Student: A tryptophan followed by a run of prolines marks this site on the clan AA aspartic protease from a Candidatus Bathyarchaeota archaeon.

The target is: MAIRVRVRLRAIKGSSIGSEVETAALVNLGYEASAPDLVLPAKLAEGLGLWPPPREAVPAEGVAAGGQVVEVCYVTNCLEVELLTGDRTQGPIQANVAIAEREDEVLLSDFLSGVLRIAVEDPIEGLWRFRDEPLSRLRRSEAPRYWR

The starting minibinder is: GKFKIKVEEFDEDFKKDERELVDLYLKDREKAKKFGEKLEKKYKKIIDKGSPAKKMFLKLIKLYKDR

The two are predicted to dock like this:
Amino acid sequence: MAIRVRVRLRAIKGSSIGSEVETAALVNLGYEASAPDLVLPAKLAEGLGLWPPPREAVPAEGVAAGGQVVEVCYVTNCLEVELLTGDRTQGPIQANVAIAEREDEVLLSDFLSGVLRIAVEDPIEGLWRFRDEPLSRLRRSEAPRYWR
Amino acid sequence: GKFKIKVEEFDEDFKKDERELVDLYLKDREKAKKFGEKLEKKYKKIIDKGSPAKKMFLKLIKLYKDR
Repeated sequence: MAIRVRVRLRAIKGSSIGSEVETAALVNLGYEASAPDLVLPAKLAEGLGLWPPPREAVPAEGVAAGGQVVEVCYVTNCLEVELLTGDRTQGPIQANVAIAEREDEVLLSDFLSGVLRIAVEDPIEGLWRFRDEPLSRLRRSEAPRYWR
Repeated sequence: GKFKIKVEEFDEDFKKDERELVDLYLKDREKAKKFGEKLEKKYKKIIDKGSPAKKMFLKLIKLYKDR
């Protein structure tokens, strides 16, 4: 049903610069952004020193399907993101973060997924590849990770 | 799934007050609590019926004053 990839997140702002976490992140097709954005659960943000947010954080809203709105805190250029596989690391990419109290998994925007060179091949079977690799090099989705 | 972020423009009073609250939080929690209580009263009528971004602003005030 969905593609999740393993990422390493490193804080480059906040109260714990340099702290790292590895987690499954959802390749959330339809999460449109004009920059390398991701949604970060507030629970995970605590561990990265981004909750409470740093001084430059901006209160904002997330707009989901059906016009549903969620309260988020937006912080630019506060994480480095690396996509990890057994044989390849893609990144680091500096990312912007929407911190959400009611979200429980990391969601990658289309922009960030694209910069990480993720091509979704079969969402039912959980198959994806790096865009610059041949179709013979398909990779499997990670199991979900929830932060509660 | 369909999702996007909308950043709301806040006026300079909101931005100045938020920055001061965060600065106090980092230096003197007791002053941050008192200032945060002042900000809650100042913005409560406007924010309680406002956009999700304004509601998040109120949550941030509470977070900084109570932590």

Tutor: All structures and outcomes here are computed, with no experimental check. Changed residues are always the binder's, and those they touch are the target's.

Student: F3 nestles against target Y31, V39 and A64, R19 against R55, and Y64 against P52. Which way, if any, do F3→E, R19→V and Y64→Q move binding?

Tutor: Sharply downward, in the prediction, with no reliable placement. Burying a charge in F3's hydrophobic pocket may contribute.

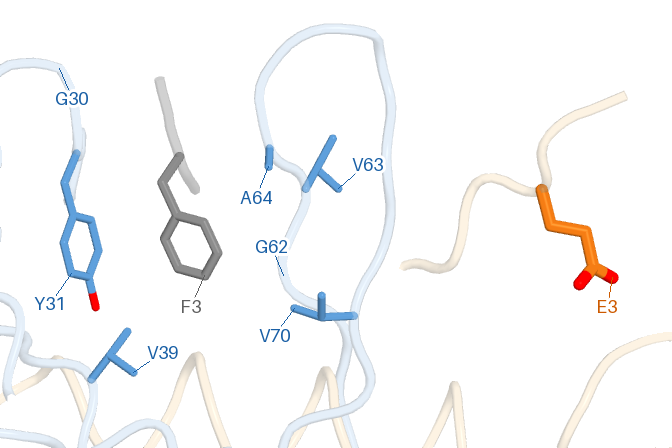
F3→E overlaid on the earlier pose near target Y31 and V39, with the old side chain gray, the new orange and target residues blue. Each close-up shows one of several predicted models, with close polar atoms joined by dashes; the description keeps to bonds found in a majority of the models.

Student: Binder P52 touches target E61 and V69, M56 touches P59 and V72, and L63 touches W51. What do P52→G, M56→S and L63→F do to the interaction?

Tutor: They are predicted to loosen it greatly, leaving the docking uncertain. Serine probably cannot fill methionine's space, though any change could be responsible.

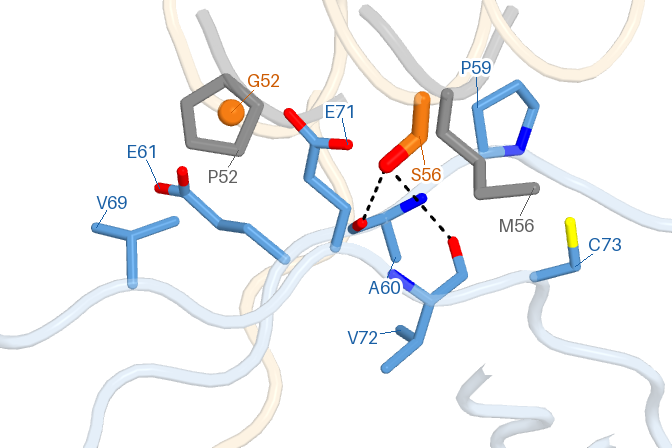
M56→S and P52→G near target P59, E61 and V72.

Student: D23 forms a salt bridge with target R55. Would you keep D23→E with F3→I and M56→D, at those two hydrophobic contacts?

Tutor: Drop it; predicted binding suffers badly. No convincing complex forms, perhaps because aspartate is costly to bury.

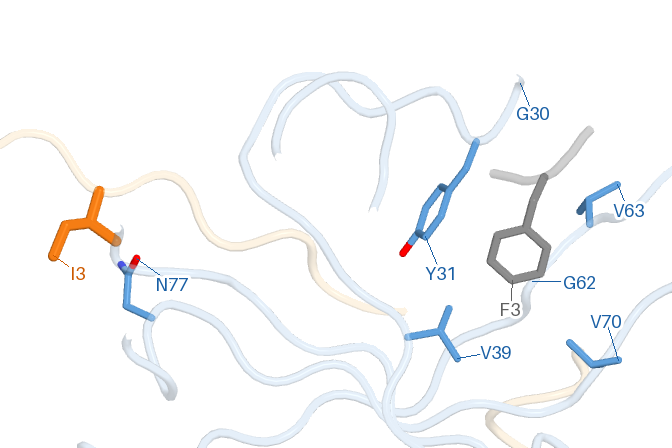
F3→I overlaid on the earlier pose near target Y31 and V39.

Student: K4 pairs its backbone with target V63, K55 touches E71, and Y64 hydrogen-bonds to P53's backbone. Where do K4→E, K55→L and Y64→W send binding?

Tutor: Far downward, as modelled, with no dependable pose. Losing lysines near target glutamates, or tyrosine's hydroxyl, could matter.

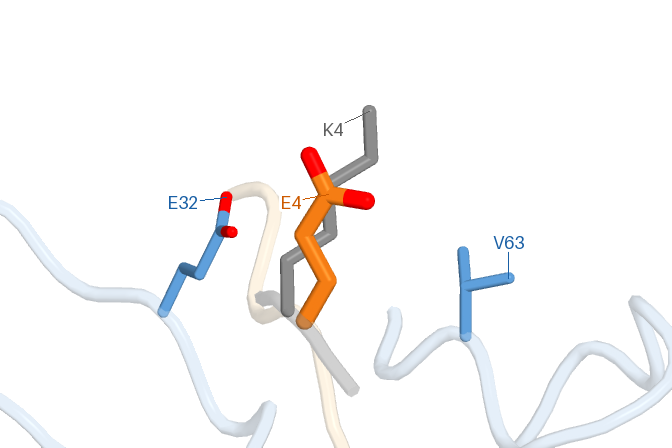
K4→E near target E32 and V63.

Student: A53 sits against target A60. How does A53→K affect the interaction, with F3→L in the pocket and D23→E beside target R55?

Tutor: The computed interaction loosens severely, and placement is unresolved. Lysine may crowd alanine's small niche.

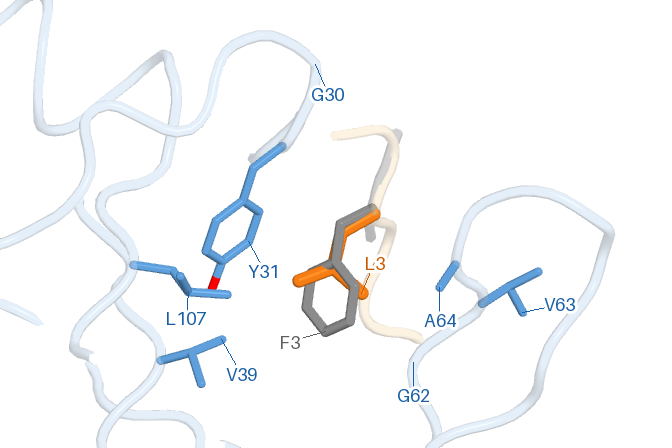
F3→L near target Y31, V39 and A64.

Student: F10 rests on target P59, while E9 and D66 lack steady partners. Keep or drop E9→D, F10→Y and D66→E?

Tutor: Drop them; expected binding suffers. Binder Y10 still touches P59, so the contacts offer no explanation.

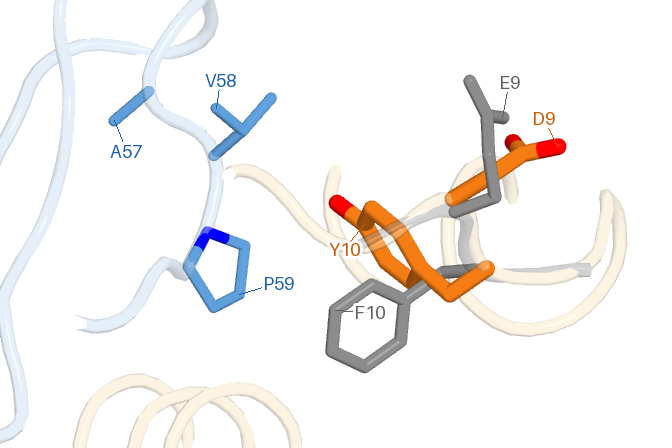
F10→Y and E9→D near target V58 and P59.

Student: V7 grazes target Y74, binder P52 touches E61 and V69, and R67 forms a salt bridge with E46. Which way does binding go with V7→I, P52→A and R67→Q?

Tutor: Upward in the prediction, so this replaces the start as the baseline. I7 settles against target Y74, A52's backbone hydrogen-bonds to E61, and Q67 gives up the salt bridge. Isoleucine's reach and alanine's backbone NH, which proline lacks, may both help.

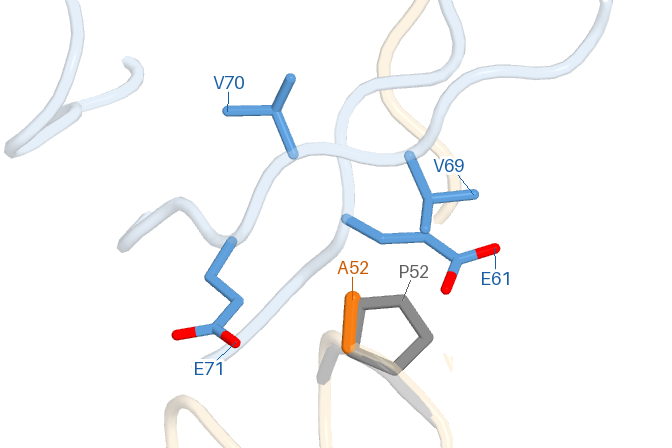
P52→A near target E61, V69 and E71.

Student: K6 lies against target E61, their backbones paired. What does K6→Y do?

Tutor: Nothing notable; the modelled interaction holds, and the baseline stays. Tyrosine touches target V63 and preserves the pairing, which may matter more than the side chain.

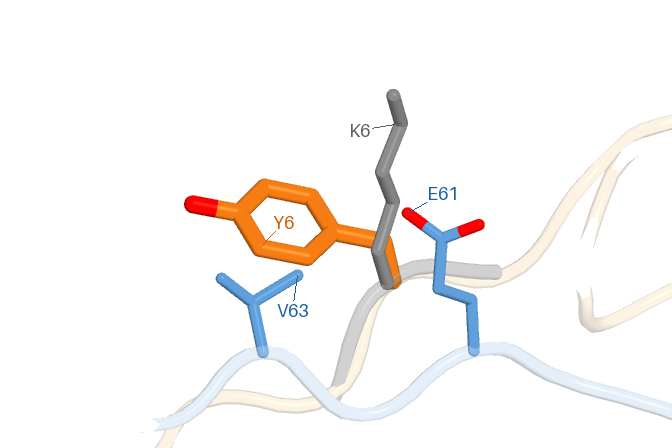
K6→Y near target E61 and V63.

Student: Would you keep K4→R, where the backbone pairs with target V63?

Tutor: Either way; predicted binding doesn't shift, so K4 remains. Arginine retains the pairing and leans on V63, apparently adding little.

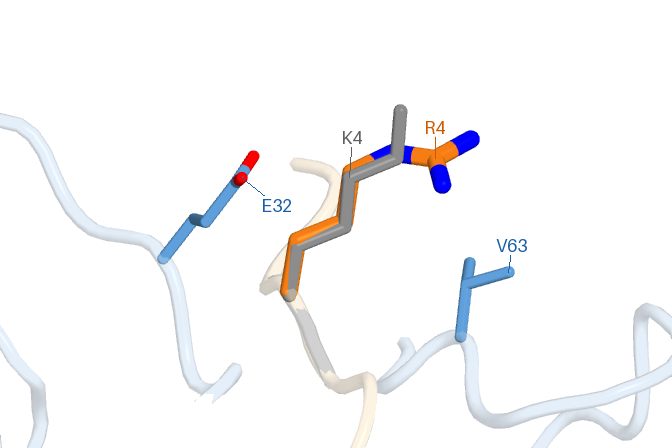
K4→R near target E32 and V63.

Student: G1 hydrogen-bonds to target N28, L29 and Y31, F57 touches P59, and L60 touches P53, P59 and C73. Where do G1→M, F57→L and L60→E take binding?

Tutor: Steeply downward, as computed, without a trustworthy pose. Glutamate probably suits L60's nonpolar surroundings poorly.

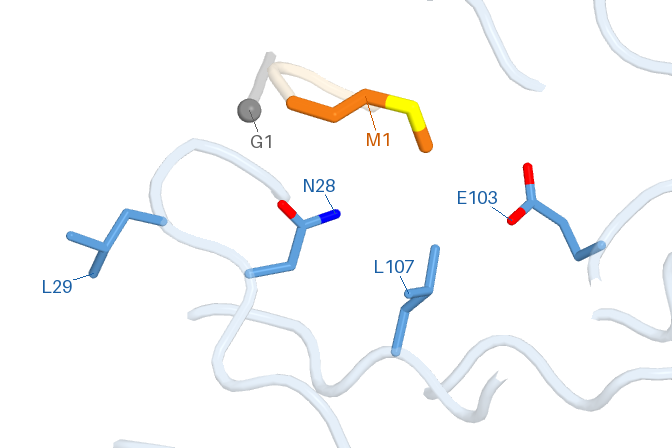
G1→M near target N28 and L29.

Student: What about K4→V, F10→G and D23→Y, at the contacts with target V63, P59 and R55?

Tutor: The predicted interaction loosens drastically, and the binder finds no clear seat. Removing both an aromatic contact and a salt bridge is a plausible cause.

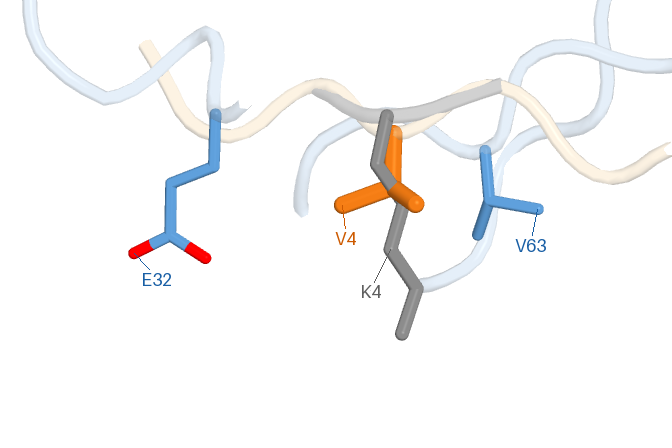
K4→V near target E32 and V63.

Student: F3 fills its pocket, F10 touches target P59, and A53 touches A60. Keep or drop F3→V, F10→I and A53→V?

Tutor: Drop them; modelled binding suffers greatly. V3 still touches target Y31 but loses V39, G62, A64 and the backbone bond to E32. I10 and V53 gain contacts, so I suspect the underfilled pocket.

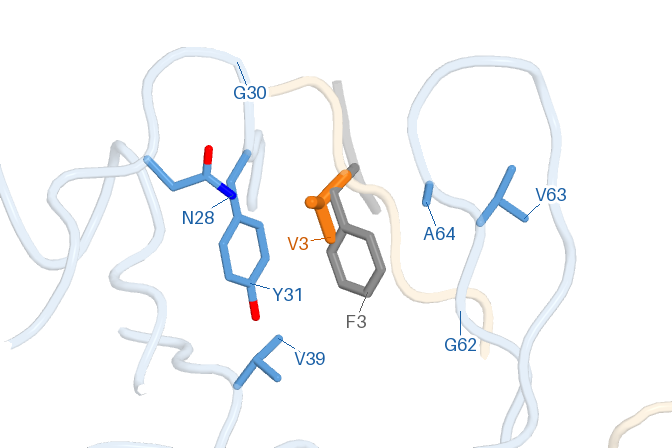
F3→V near target Y31, V39 and A64.

Student: Which way does F10→Y alone, on target P59, move binding?

Tutor: Downward, by prediction. That contact persists, while binder A52 loses target V69. The added hydroxyl seems unwelcome, though the contacts don't show why.

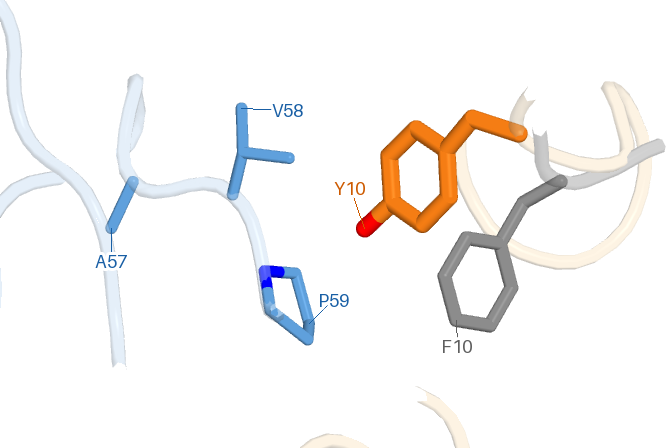
F10→Y near target A57, V58 and P59.

Student: E18 only brushes target A57 and P59. What does E18→L do to the interaction?

Tutor: It tightens the computed interaction and joins the baseline. Leucine rests against P59, whose nonpolar ring probably suits it better than a carboxylate.

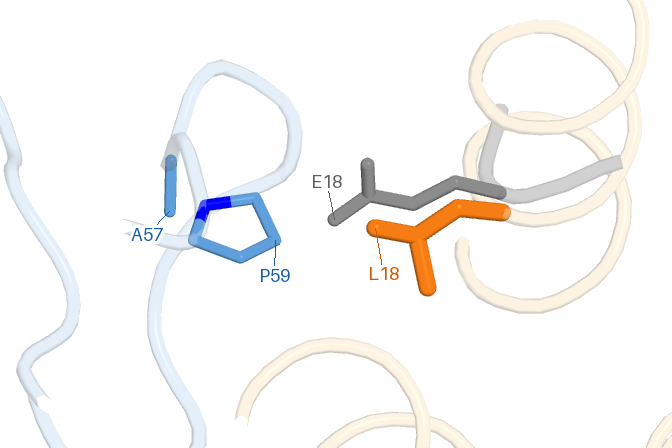
E18→L near target A57 and P59.

Student: E9 has no lasting target contact. Would you keep E9→D?

Tutor: Either way; expected binding is about the same, and the baseline stands. Aspartate finds no partner either, which may explain the indifference.

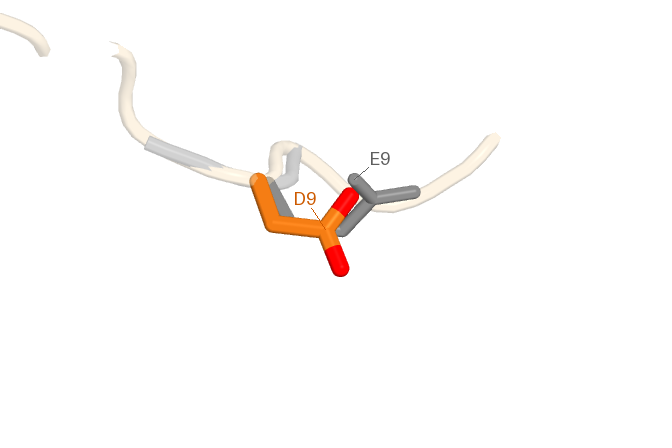
E9→D, with no target residue close enough to draw.

Student: I5 touches target A98, A52 bonds to E61, and Y64 bonds to P53. Where do I5→R, A52→K and Y64→L move binding?

Tutor: Far downward in the prediction, with no credible arrangement. Arginine may put charge in a hydrophobic spot, and leucine cannot supply tyrosine's hydrogen bond.

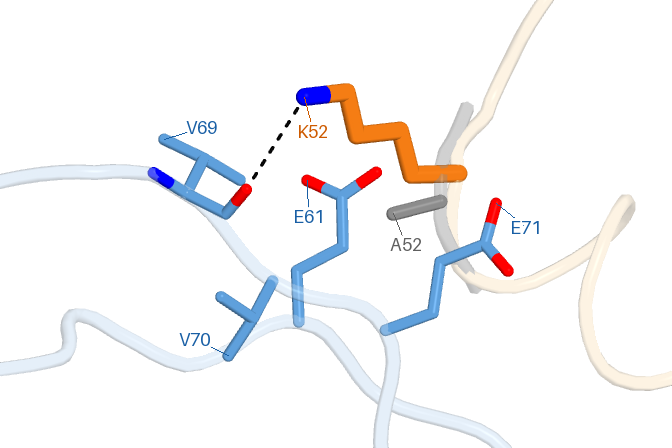
A52→K near target E61, V69 and E71.

Student: What do F3→N, K6→R and A53→F do, in the pocket and at target E61 and A60?

Tutor: They greatly loosen the modelled interaction. N3 hydrogen-bonds to target N28 but loses V39, G62 and A64, while binder G1 and K2 lose backbone bonds. The phenyl ring may anchor this whole end, though its effect isn't isolated.

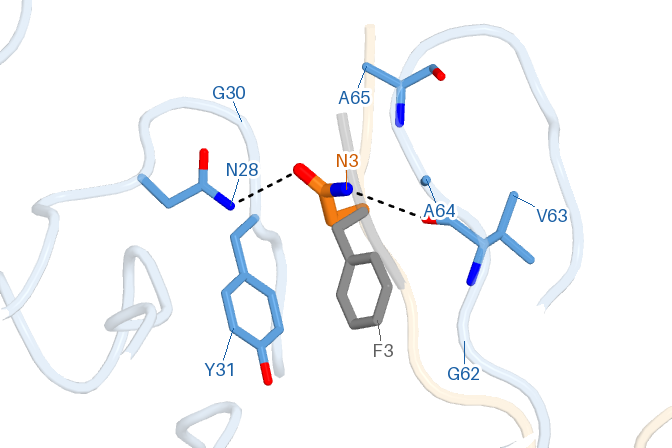
F3→N near target N28, Y31 and A64.

Student: E9, D13 and K15 all lack steady target contacts. Keep or drop E9→D, D13→E and K15→L?

Tutor: Keep them; predicted binding improves, making this the baseline. Only L15 reaches the target, at V58. A wider hydrophobic patch is the likely reason, but its companions could contribute.

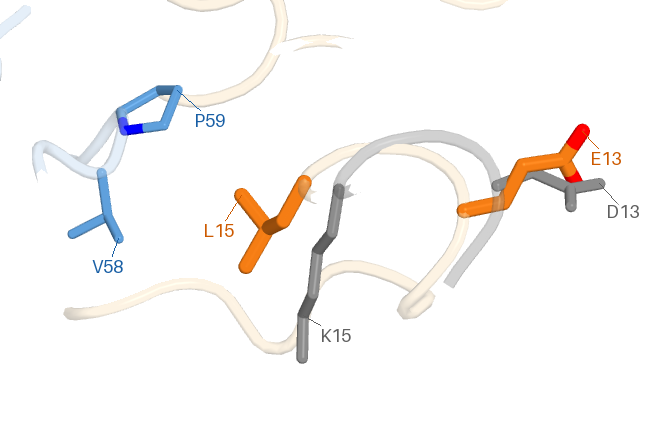
K15→L and D13→E near target V58 and P59.

Student: L18 rests on target P59. Which way does L18→M move binding?

Tutor: Downward, as computed, so leucine stays. Methionine makes no stable contact, perhaps because its flexible chain settles less readily on the ring.

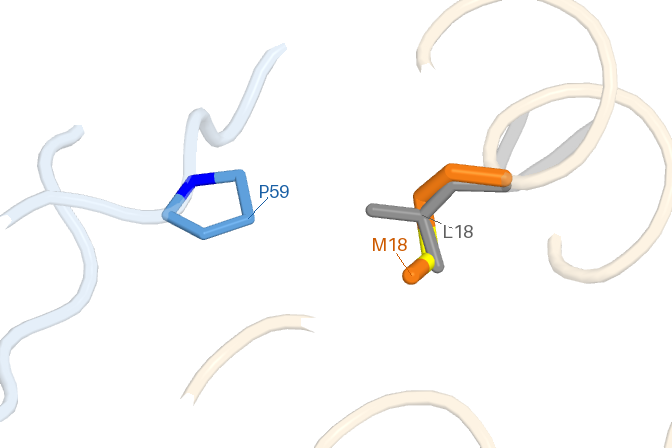
L18→M near target P59.

Student: Which design comes out best?

Tutor: The one carrying V7→I, E9→D, D13→E, K15→L, E18→L, P52→A and R67→Q. It has a confidently modelled interface and is predicted to bind far better than the start.

Its sequence is: GKFKIKIEDFDEEFLKDLRELVDLYLKDREKAKKFGEKLEKKYKKIIDKGSAAKKMFLKLIKLYKDQ

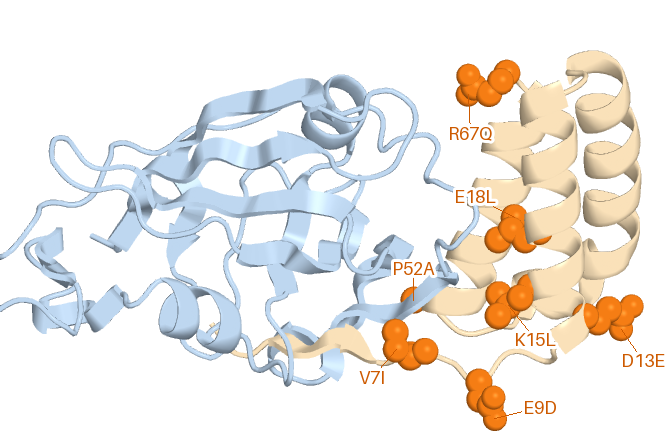
The final complex, with the target pale blue, the binder pale orange and side chains that differ from the start as orange spheres.

Student: What does this target want from a binder?

Tutor: The predictions favor a strand whose backbone pairs with target G30, E32, V63 and E61 through binder positions 3, 4 and 6. Position 4 accepts arginine and position 6 tyrosine. Hydrophobic side chains line this stretch: F3 in the pocket, I5 on target A98 and I7 on Y74.

They also favor nonpolar cover over target V58 and P59, from binder F10, L15, L18, M56, F57 and L60. Alanines fit binder positions 52 and 53, and L63 and Y64 meet the target's tryptophan and proline loop. Salt bridges link binder D23 to target R55, and binder K59 to target E71 and E101.

They disfavor tyrosine at binder position 10, and methionine or glutamate at 18. Replacing F3, enlarging A53 or putting charge into hydrophobic contacts also looks risky, although that evidence comes only from combined changes.